The target is the bacterial ribosomal silencing factor RsfS.

Target sequence: MVDSELLVTRAIQIAHDKKAENVKVLDVSERIQIADYFVICTVQNRRQAQAICSEIDYEMKHSKVPKARIEGFDSGWWILLDYDIVVIHVFHEEARDYYDLESLWADATDITERFASALDAPAAKSDDEANRD

Starting nanobody, numbered sequentially along the chain: QVQLVESGGGLVQAGASLRLSCAASGSIYDSLGSIMGWYRQAPGKQRELVAAISLAYGFTNYADSVKGRFTISRDRAKNMVYLQMNSLKPEDTAVYYCNFLRNPESGPYGSWGQGTQVTVSS

Predicted structure:
Amino acid sequence: MVDSELLVTRAIQIAHDKKAENVKVLDVSERIQIADYFVICTVQNRRQAQAICSEIDYEMKHSKVPKARIEGFDSGWWILLDYDIVVIHVFHEEARDYYDLESLWADATDITERFASALDAPAAKSDDEANRD
Amino acid sequence: QVQLVESGGGLVQAGASLRLSCAASGSIYDSLGSIMGWYRQAPGKQRELVAAISLAYGFTNYADSVKGRFTISRDRAKNMVYLQMNSLKPEDTAVYYCNFLRNPESGPYGSWGQGTQVTVSS
């Protein structure tokens, strides 16, 4: 079975490492039946969005996570990776500004602090970095 | 390409209710990233978001000025989205537009309806 919190942790580490801004984790399990968590981040350009998506896809494949349904990759405007219990949203900042898309989830519970160590990763984790899992 | 038609506007007294409808002439439920929104524009003001709904996931968002009074809803069978407007105030007077955004192909521009006038008199 896929560990949803491990999946979230990996996704936000990748987003952070690739300089995404406004990384958030939302608990959506009380609002919808098909997902537990949304991961949301904002990027400044198409290439950054595509790089985050590709690295997440690569990491999950090597962790034996079933393949996501991916939408919006070519445009880089709003890339969505749907792993069923976790859905990852990579927003171009232009999309965020035009439609205020991050506000769409504003009434879901923000649980980003539960994953704060992944966002503030300390230096010198050589064994963990070398193995990646 | 989706065509959108709003209906349900009109002239009402303060405190009344109206229900706006947005009928779509194409598939609006074929993408996980599909968003339908209601916007409004009063004379001399910028167009502003009133309410939005994620068509796949059902999440909703509302402008602070309408929270608790307006409700956005969807009807997949009829290919429609509604805005129930209760306790209407004169400041709700505007042209109301629906907008459909399909994630993979749309970018920021989406499809717009032509609008329906809502006028609330005191």
């Amino acid at each position: 079975m896929v560990d949803s919190e491990l999946l979230v942790t990996r996704a936000i580490q990748i987003a952070h490492d690739k300089k995404a801004e406004n990384v958030k984790v939302l608990d959506v399990s009380e609002r919808i039946q098909i997902a537990d968590y949304f991961v949301i981040c904002t990027v400044q350009n198409r290439r950054q969005a595509q790089a985050i998506c590709s690295e997440i896809d690569y990491e999950m494949k090597h962790s034996k996570v079933p393949k996501a349904r991916i939408e919006g990759f070519d445009s880089g405007w709003w890339i969505l990776l749907d792993y069923d219990i976790v859905v990852i949203h990579v927003f171009h900042e232009e999309a965020r500004d035009y439609y205020d898309l991050e506000s769409l989830w504003a009434d879901a519970t923000d649980i980003t602090e539960r994953f704060a160590s992944a966002l503030d990763a300390p230096a010198a984790k050589s064994d963990d970095e070398a193995n990646r899992d | 390409q989706v065509q959108l038609v709003e209906s349900g506007g009109g002239l009402v007294q303060a405190g009344a209710s109206l229900r706006l409808s947005c009928a779509a002439s194409g598939s609006i439920y074929d993408s996980l990233g599909s968003i339908m929104g209601w916007y409004r524009q009063a004379p001399g003001k910028q167009r502003e978001l009133v309410a939005a709904i994620s068509l796949a996931y059902g999440f909703t968002n509302y402008a602070d000025s309408v929270k608790g009074r307006f409700t956005i809803s969807r009807d997949r069978a009829k290919n429609m989205v509604y805005l129930q407007m209760n306790s209407l105030k004169p400041e709700d007077t505007a042209v109301y537009y629906c907008n459909f955004l399909r994630n993979p192909e749309s970018g920021p521009y989406g499809s717009w309806g032509q609008g329906t006038q809502v006028t609330v008199s005191s």

All structures and outcomes here are computed by a structural model and remain unverified by measurement.

## Design 1: CDR3 aromatics

What happens with tyrosine in place of the binder's Leu101 and tryptophan in place of Pro108?

Prediction: Computed binding holds steady, so the starting design remains the best so far. Tyr101 touches the same target residues as leucine, Tyr99 and Leu101. Trp108 spreads across the target's Trp77, Trp78, Ala95, Tyr99 and Leu101, but loses proline's backbone hydrogen bond to Tyr98, which may offset the extra packing.

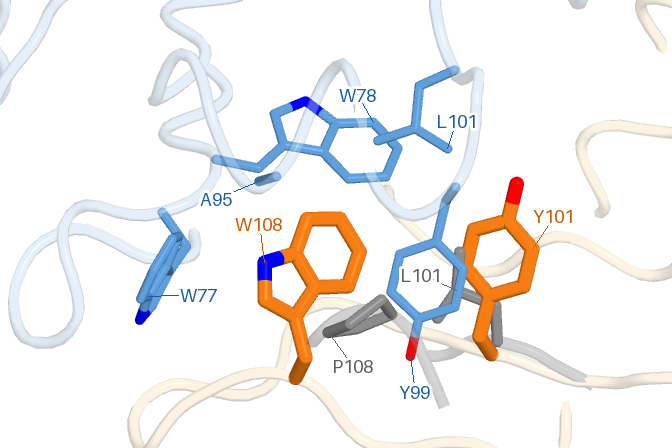
Tyr101 and Trp108 near target Trp77, Trp78 and Tyr99, with the old binder overlaid on the new pose (old side chains gray, new orange, target blue). Dashes in these pictures mark polar contacts in a single prediction; a bond that most other predictions lack is treated as absent in the text.

## Design 2: a CDR1 charge

How does lysine fare in place of the binder's Leu32?

Prediction: It ranks about the same and is not kept. Leucine packs against the target's Arg69, Glu71, Leu80 and Asp82. Lysine instead makes a salt bridge with Asp82 and a hydrogen bond to Asp84's backbone, apparently compensating for lost packing and lost hydrogen bonds to Glu71.

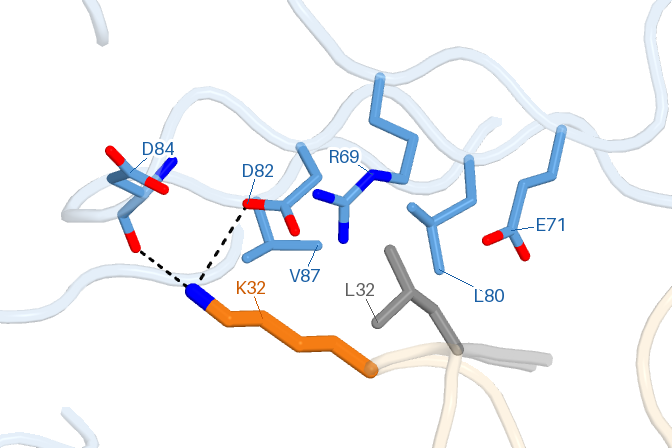
Lysine in place of Leu32, near target Glu71, Asp82 and Asp84.

## Design 3: position 107

What does methionine do in place of Gly107 in CDR3?

Prediction: Predicted affinity is essentially unchanged, and glycine stays. Glycine only grazes the target's Trp77. Methionine's backbone hydrogen-bonds to target Tyr99, but binder Pro108 loses its bond to Tyr98, suggesting an even exchange.

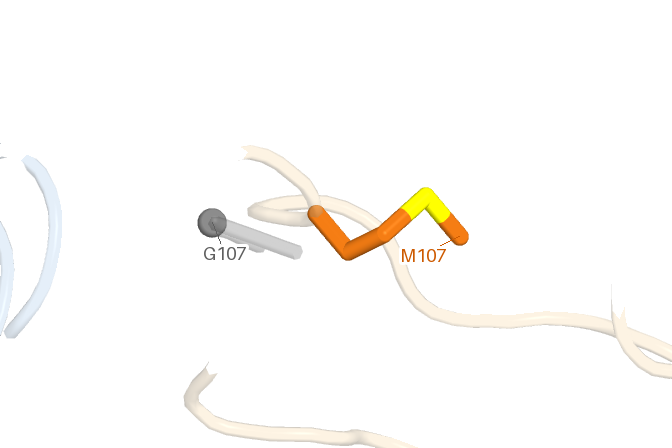
Methionine in place of Gly107, with the old binder overlaid and no target residue near enough to draw.

## Design 4: positions 31 and 57

What follows from arginine in place of Ser31 in CDR1 and tryptophan in place of Tyr57 in CDR2?

Prediction: The design ranks higher and becomes the best so far. Arg31 packs against the target's Glu71, to which serine hydrogen-bonds. Trp57 gives up tyrosine's bond to target Asp82 but adds Leu80 and His89 to its contacts with Ile32, Phe38 and Val87. The larger ring may cover this mostly hydrophobic surface better, though neither substitution is isolated.

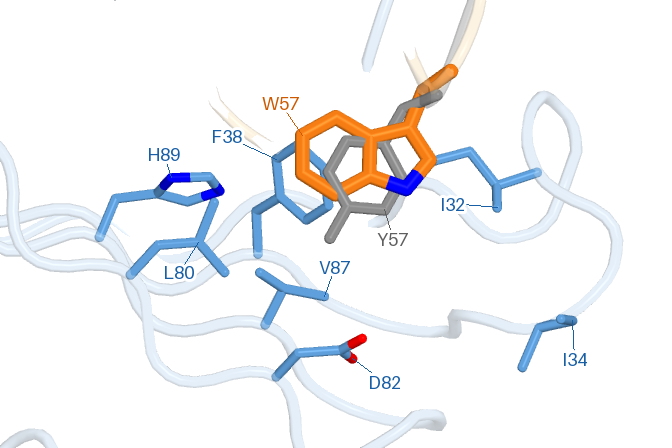
Tryptophan in place of Tyr57, among target Phe38, Leu80, Val87 and His89.

## Design 5: positions 33 and 53

What about asparagine in place of Gly33 in CDR1, with lysine in place of Ile53 in CDR2?

Prediction: Computed binding goes down sharply, with no reliable pose, and both are dropped. Gly33's backbone hydrogen-bonds to the target's Glu71, where a side chain might crowd the fit. Ile53 hardly reaches target Leu104, so lysine might instead disturb the binder's own loop.

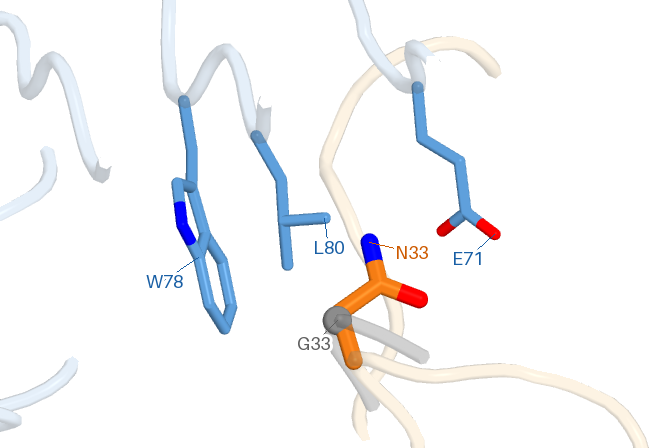
Asparagine in place of Gly33, near target Glu71, Trp78 and Leu80.

## Design 6: smaller CDR2 side chains

How does the binder fare with leucine in place of Phe59 and valine in place of Asn61?

Prediction: It is inferior by the score, has no dependable pose and is set aside. Phe59 covers the target's Val28, Arg31, Ile32, Phe38 and Trp105. Asn61 rests on target Ser103 and Leu104 and hydrogen-bonds to Ser103's backbone, which valine's side chain cannot do.

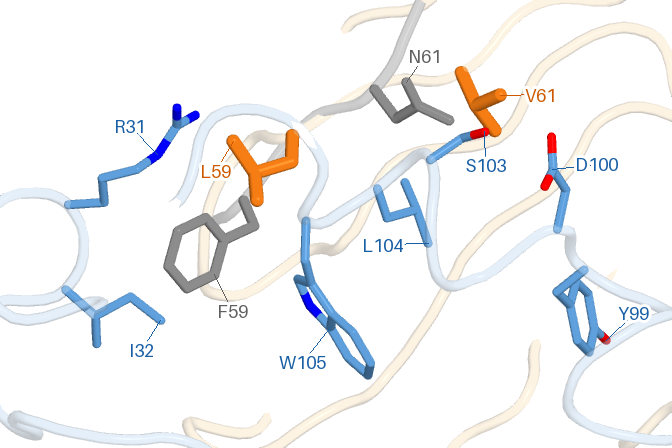
Leu59 and Val61 near target Ile32, Ser103, Leu104 and Trp105.

## Design 7: across the loops

What if the binder has asparagine in place of Arg31, phenylalanine in place of Leu32, tyrosine in place of Asn61 and glycine in place of Asn103?

Prediction: Predicted affinity falls steeply, and none is kept. Without a trustworthy pose, the cause is uncertain. Glycine removes the amide that hydrogen-bonds to the backbone of target Gly72 and Trp78, while the new rings may fit poorly beside Glu71 and Ser103.

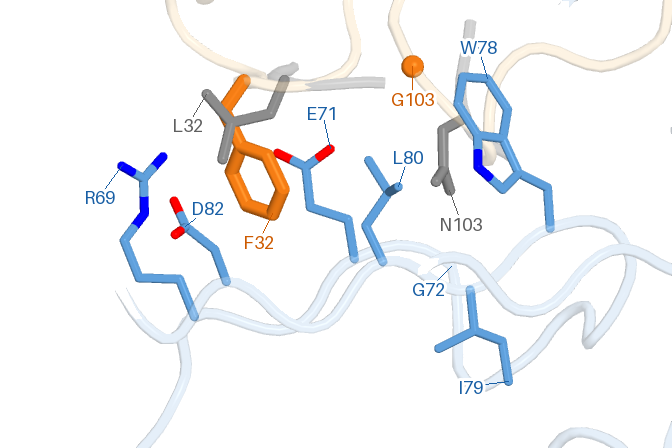
Phe32 and Gly103 near target Glu71, Gly72, Trp78 and Leu80.

## Design 8: CDR2 and CDR3

What results from phenylalanine in place of the binder's Asn61, alanine in place of Phe100, tryptophan in place of Asn103 and methionine in place of Gly107?

Prediction: The design ranks far lower, cannot be placed confidently and is discarded. Both asparagines again lose the amides that engage the target's backbone. Phe100 only brushes target Tyr99 but may support CDR3, while Met107 alone is neutral in design 3.

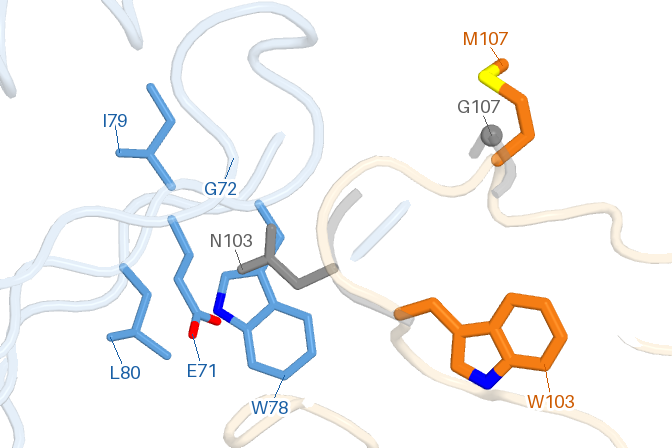
Trp103 and Met107 laid onto the earlier pose, with target Glu71, Gly72 and Trp78.

## Design 9: position 59

What does leucine in place of the binder's Phe59 do alone?

Prediction: The ranking barely moves, so phenylalanine stays. Leucine keeps only the target's Arg31 and Ile32, suggesting that the ring's wider reach is dispensable. This points to Val61, alone or in combination, as the trouble in design 6.

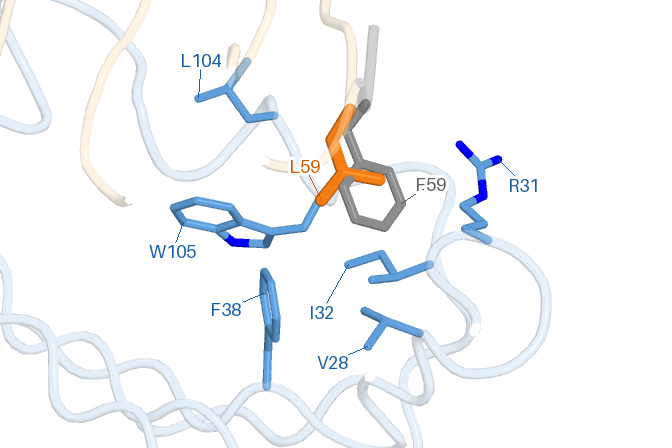
Leucine in place of Phe59, near target Arg31, Ile32 and Trp105.

## Design 10: position 101

How does isoleucine compare in place of Leu101 in CDR3?

Prediction: The two are level by the score, and leucine remains. Isoleucine still touches the target's Tyr99 and swaps Trp78 for Tyr98. This aromatic patch seems to accept varied hydrophobic shapes.

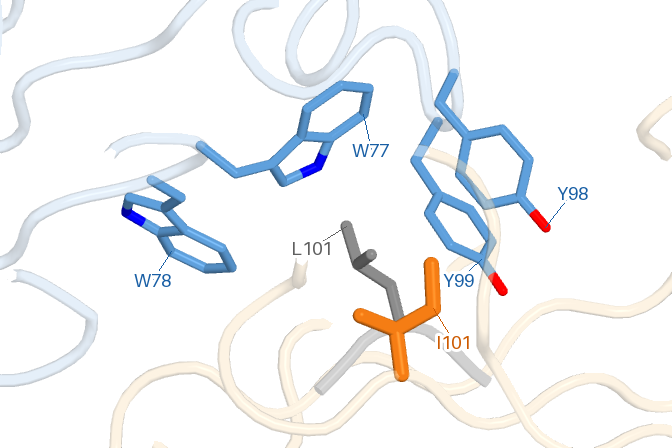
Isoleucine in place of Leu101, near target Trp78, Tyr98 and Tyr99.

## Design 11: position 104

What happens with glutamate in place of Pro104 in CDR3?

Prediction: Predicted affinity rises sharply, making this the best design so far. Proline packs against the target's Gly72 and Ser75, whereas glutamate hydrogen-bonds to Gly72's backbone. Binder Asn103 loses its bond to target Trp78 but gains bonds to Glu71 and Ser75. Removing proline's rigid ring may let the loop settle better, though the contacts only partly explain so large a gain.

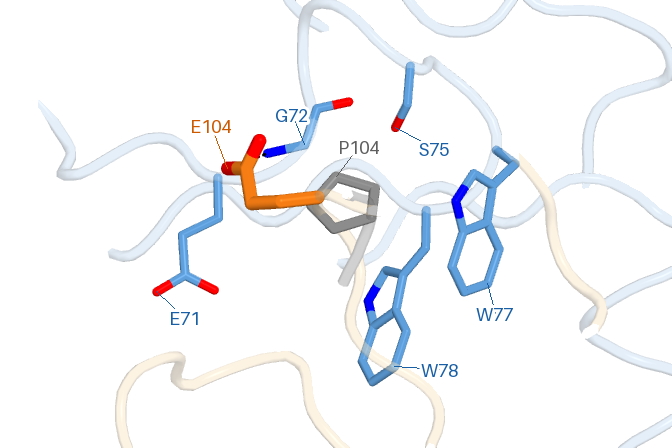
Glutamate in place of Pro104, near target Glu71, Gly72 and Ser75.

## Design 12: rearranging aromatics

What comes of phenylalanine in place of the binder's Tyr29, tyrosine in place of both Ser54 and Trp57, and leucine in place of Phe59?

Prediction: Computed binding goes up, and all are carried forward. Ser54 scarcely touches the target's Leu104, whereas Tyr54 packs against Phe38, Trp78, His89, Leu104 and Trp105 and hydrogen-bonds to His89. Tyr57 regains its bond to target Asp82, Leu59 covers less than phenylalanine, and position 29 makes no lasting contact. Binder Lys67 also gains a salt bridge to target Asp107. Filling the hydrophobic space at 54 plausibly helps, but is not tested alone.

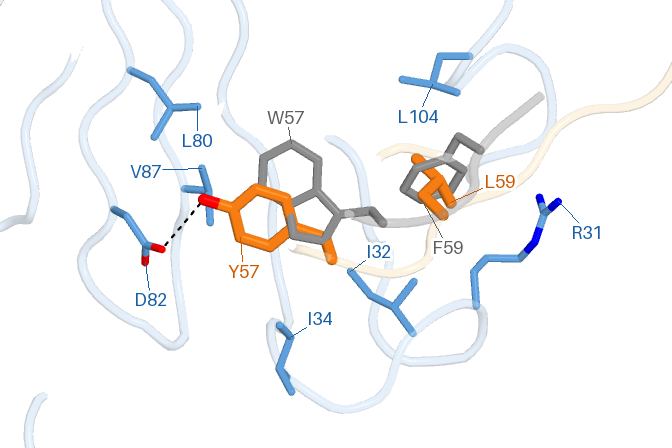
Tyr57 and Leu59 near target Arg31, Ile32, Asp82 and Val87.

## Design 13: a flexible side chain

What does methionine do in place of Leu32 in CDR1?

Prediction: It ranks about equally, and leucine stays. Similarly sized and hydrophobic, methionine preserves the packing on the target's Arg69, Glu71, Leu80 and Asp82 and the backbone bond to Glu71.

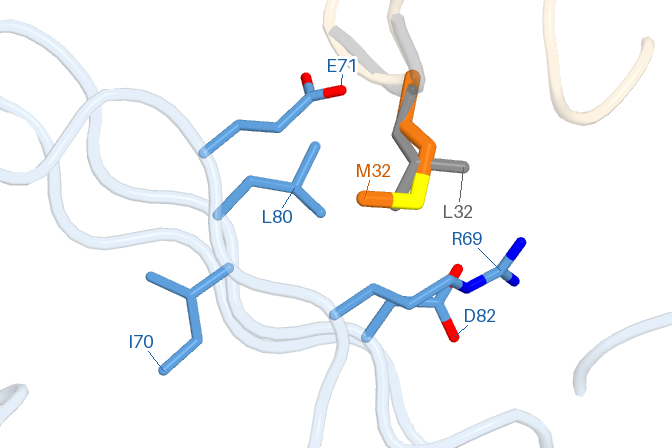
Methionine in place of Leu32, beside target Arg69, Glu71, Leu80 and Asp82.

## Design 14: a cyclic side chain

And proline in place of the binder's Leu32?

Prediction: It is far inferior by the score and is dropped. Proline loses contact with target Asp82 and the backbone bond to Glu71, while binder Glu105 loses its bonds to target Gly72 and Phe73. Lysine also forfeits the Glu71 bond without penalty, so a distorted loop or the missing Asp82 contact may matter more.

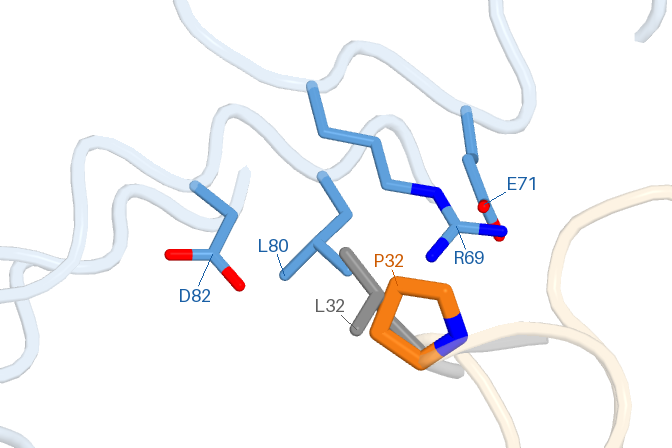
Proline in place of Leu32, beside target Glu71, Leu80 and Asp82.

## Design 15: positions 58, 101, 103 and 105

What if the binder has serine in place of Gly58, isoleucine in place of Leu101, tyrosine in place of Asn103 and valine in place of Glu105?

Prediction: Computed binding goes down a long way, and none is kept. Tyr103 loses asparagine's bond to the backbone of target Trp78. Val105 loses glutamate's bonds along target Gly72 to Ser75 and makes no stable contact. These losses are the likeliest cause, since Ile101 still touches target Tyr99 and position 58 has little contact either way.

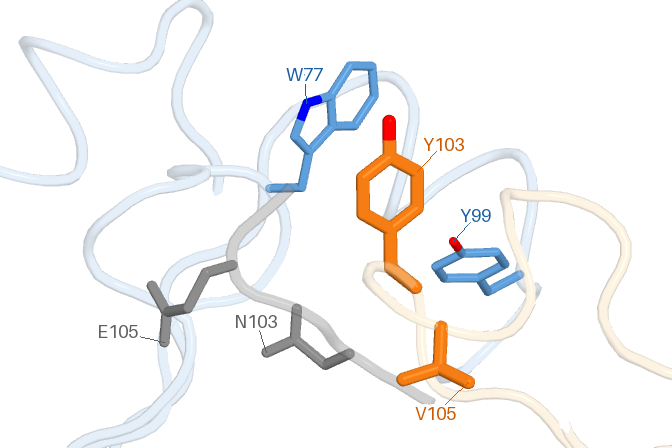
Tyr103 and Val105 with target Trp77 and Tyr99, the old binder overlaid on the new pose.

## The overall best

Design 12 ranks highest, far above the start, with a confidently modelled interface. It carries Phe29, Arg31, Tyr54, Leu59 and Glu104, with the original Tyr57 restored.

Final sequence: QVQLVESGGGLVQAGASLRLSCAASGSIFDRLGSIMGWYRQAPGKQRELVAAIYLAYGLTNYADSVKGRFTISRDRAKNMVYLQMNSLKPEDTAVYYCNFLRNEESGPYGSWGQGTQVTVSS

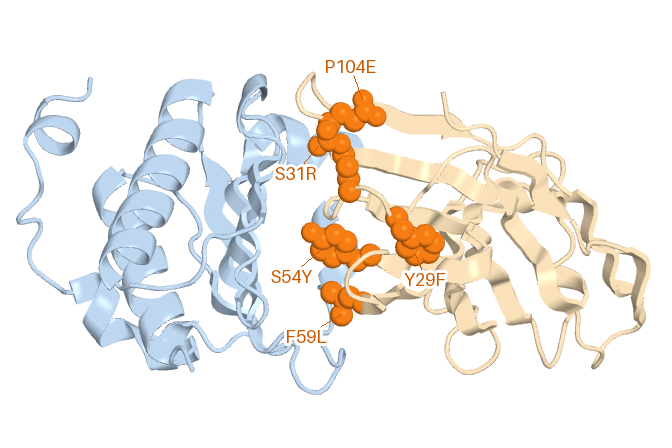
The final complex, target pale blue and binder pale orange, with side chains changed from the start as orange spheres.

## What RsfS wants from a binder

The predictions favor aromatics at binder positions 54 and 57, covering the target's hydrophobic surface around Phe38, Val87 and Trp105, with tyrosine hydroxyls reaching His89 and Asp82. In CDR1, they favor leucine or methionine at 32, though lysine is tolerated, and retaining Gly33 against target Glu71.

Around this core, they favor polar binder residues that engage the target's backbone: Asn61 at Ser103, Asn103 at Trp78, and Glu105 along Gly72 to Ser75. Glutamate at binder position 104 gives the clearest single predicted gain, while 59 and 101 accept different hydrophobic side chains.

The predictions argue against proline at binder positions 32 and 104. They also discourage replacing Gly33, Asn61, Asn103 or Glu105, although that evidence comes only from combined substitutions.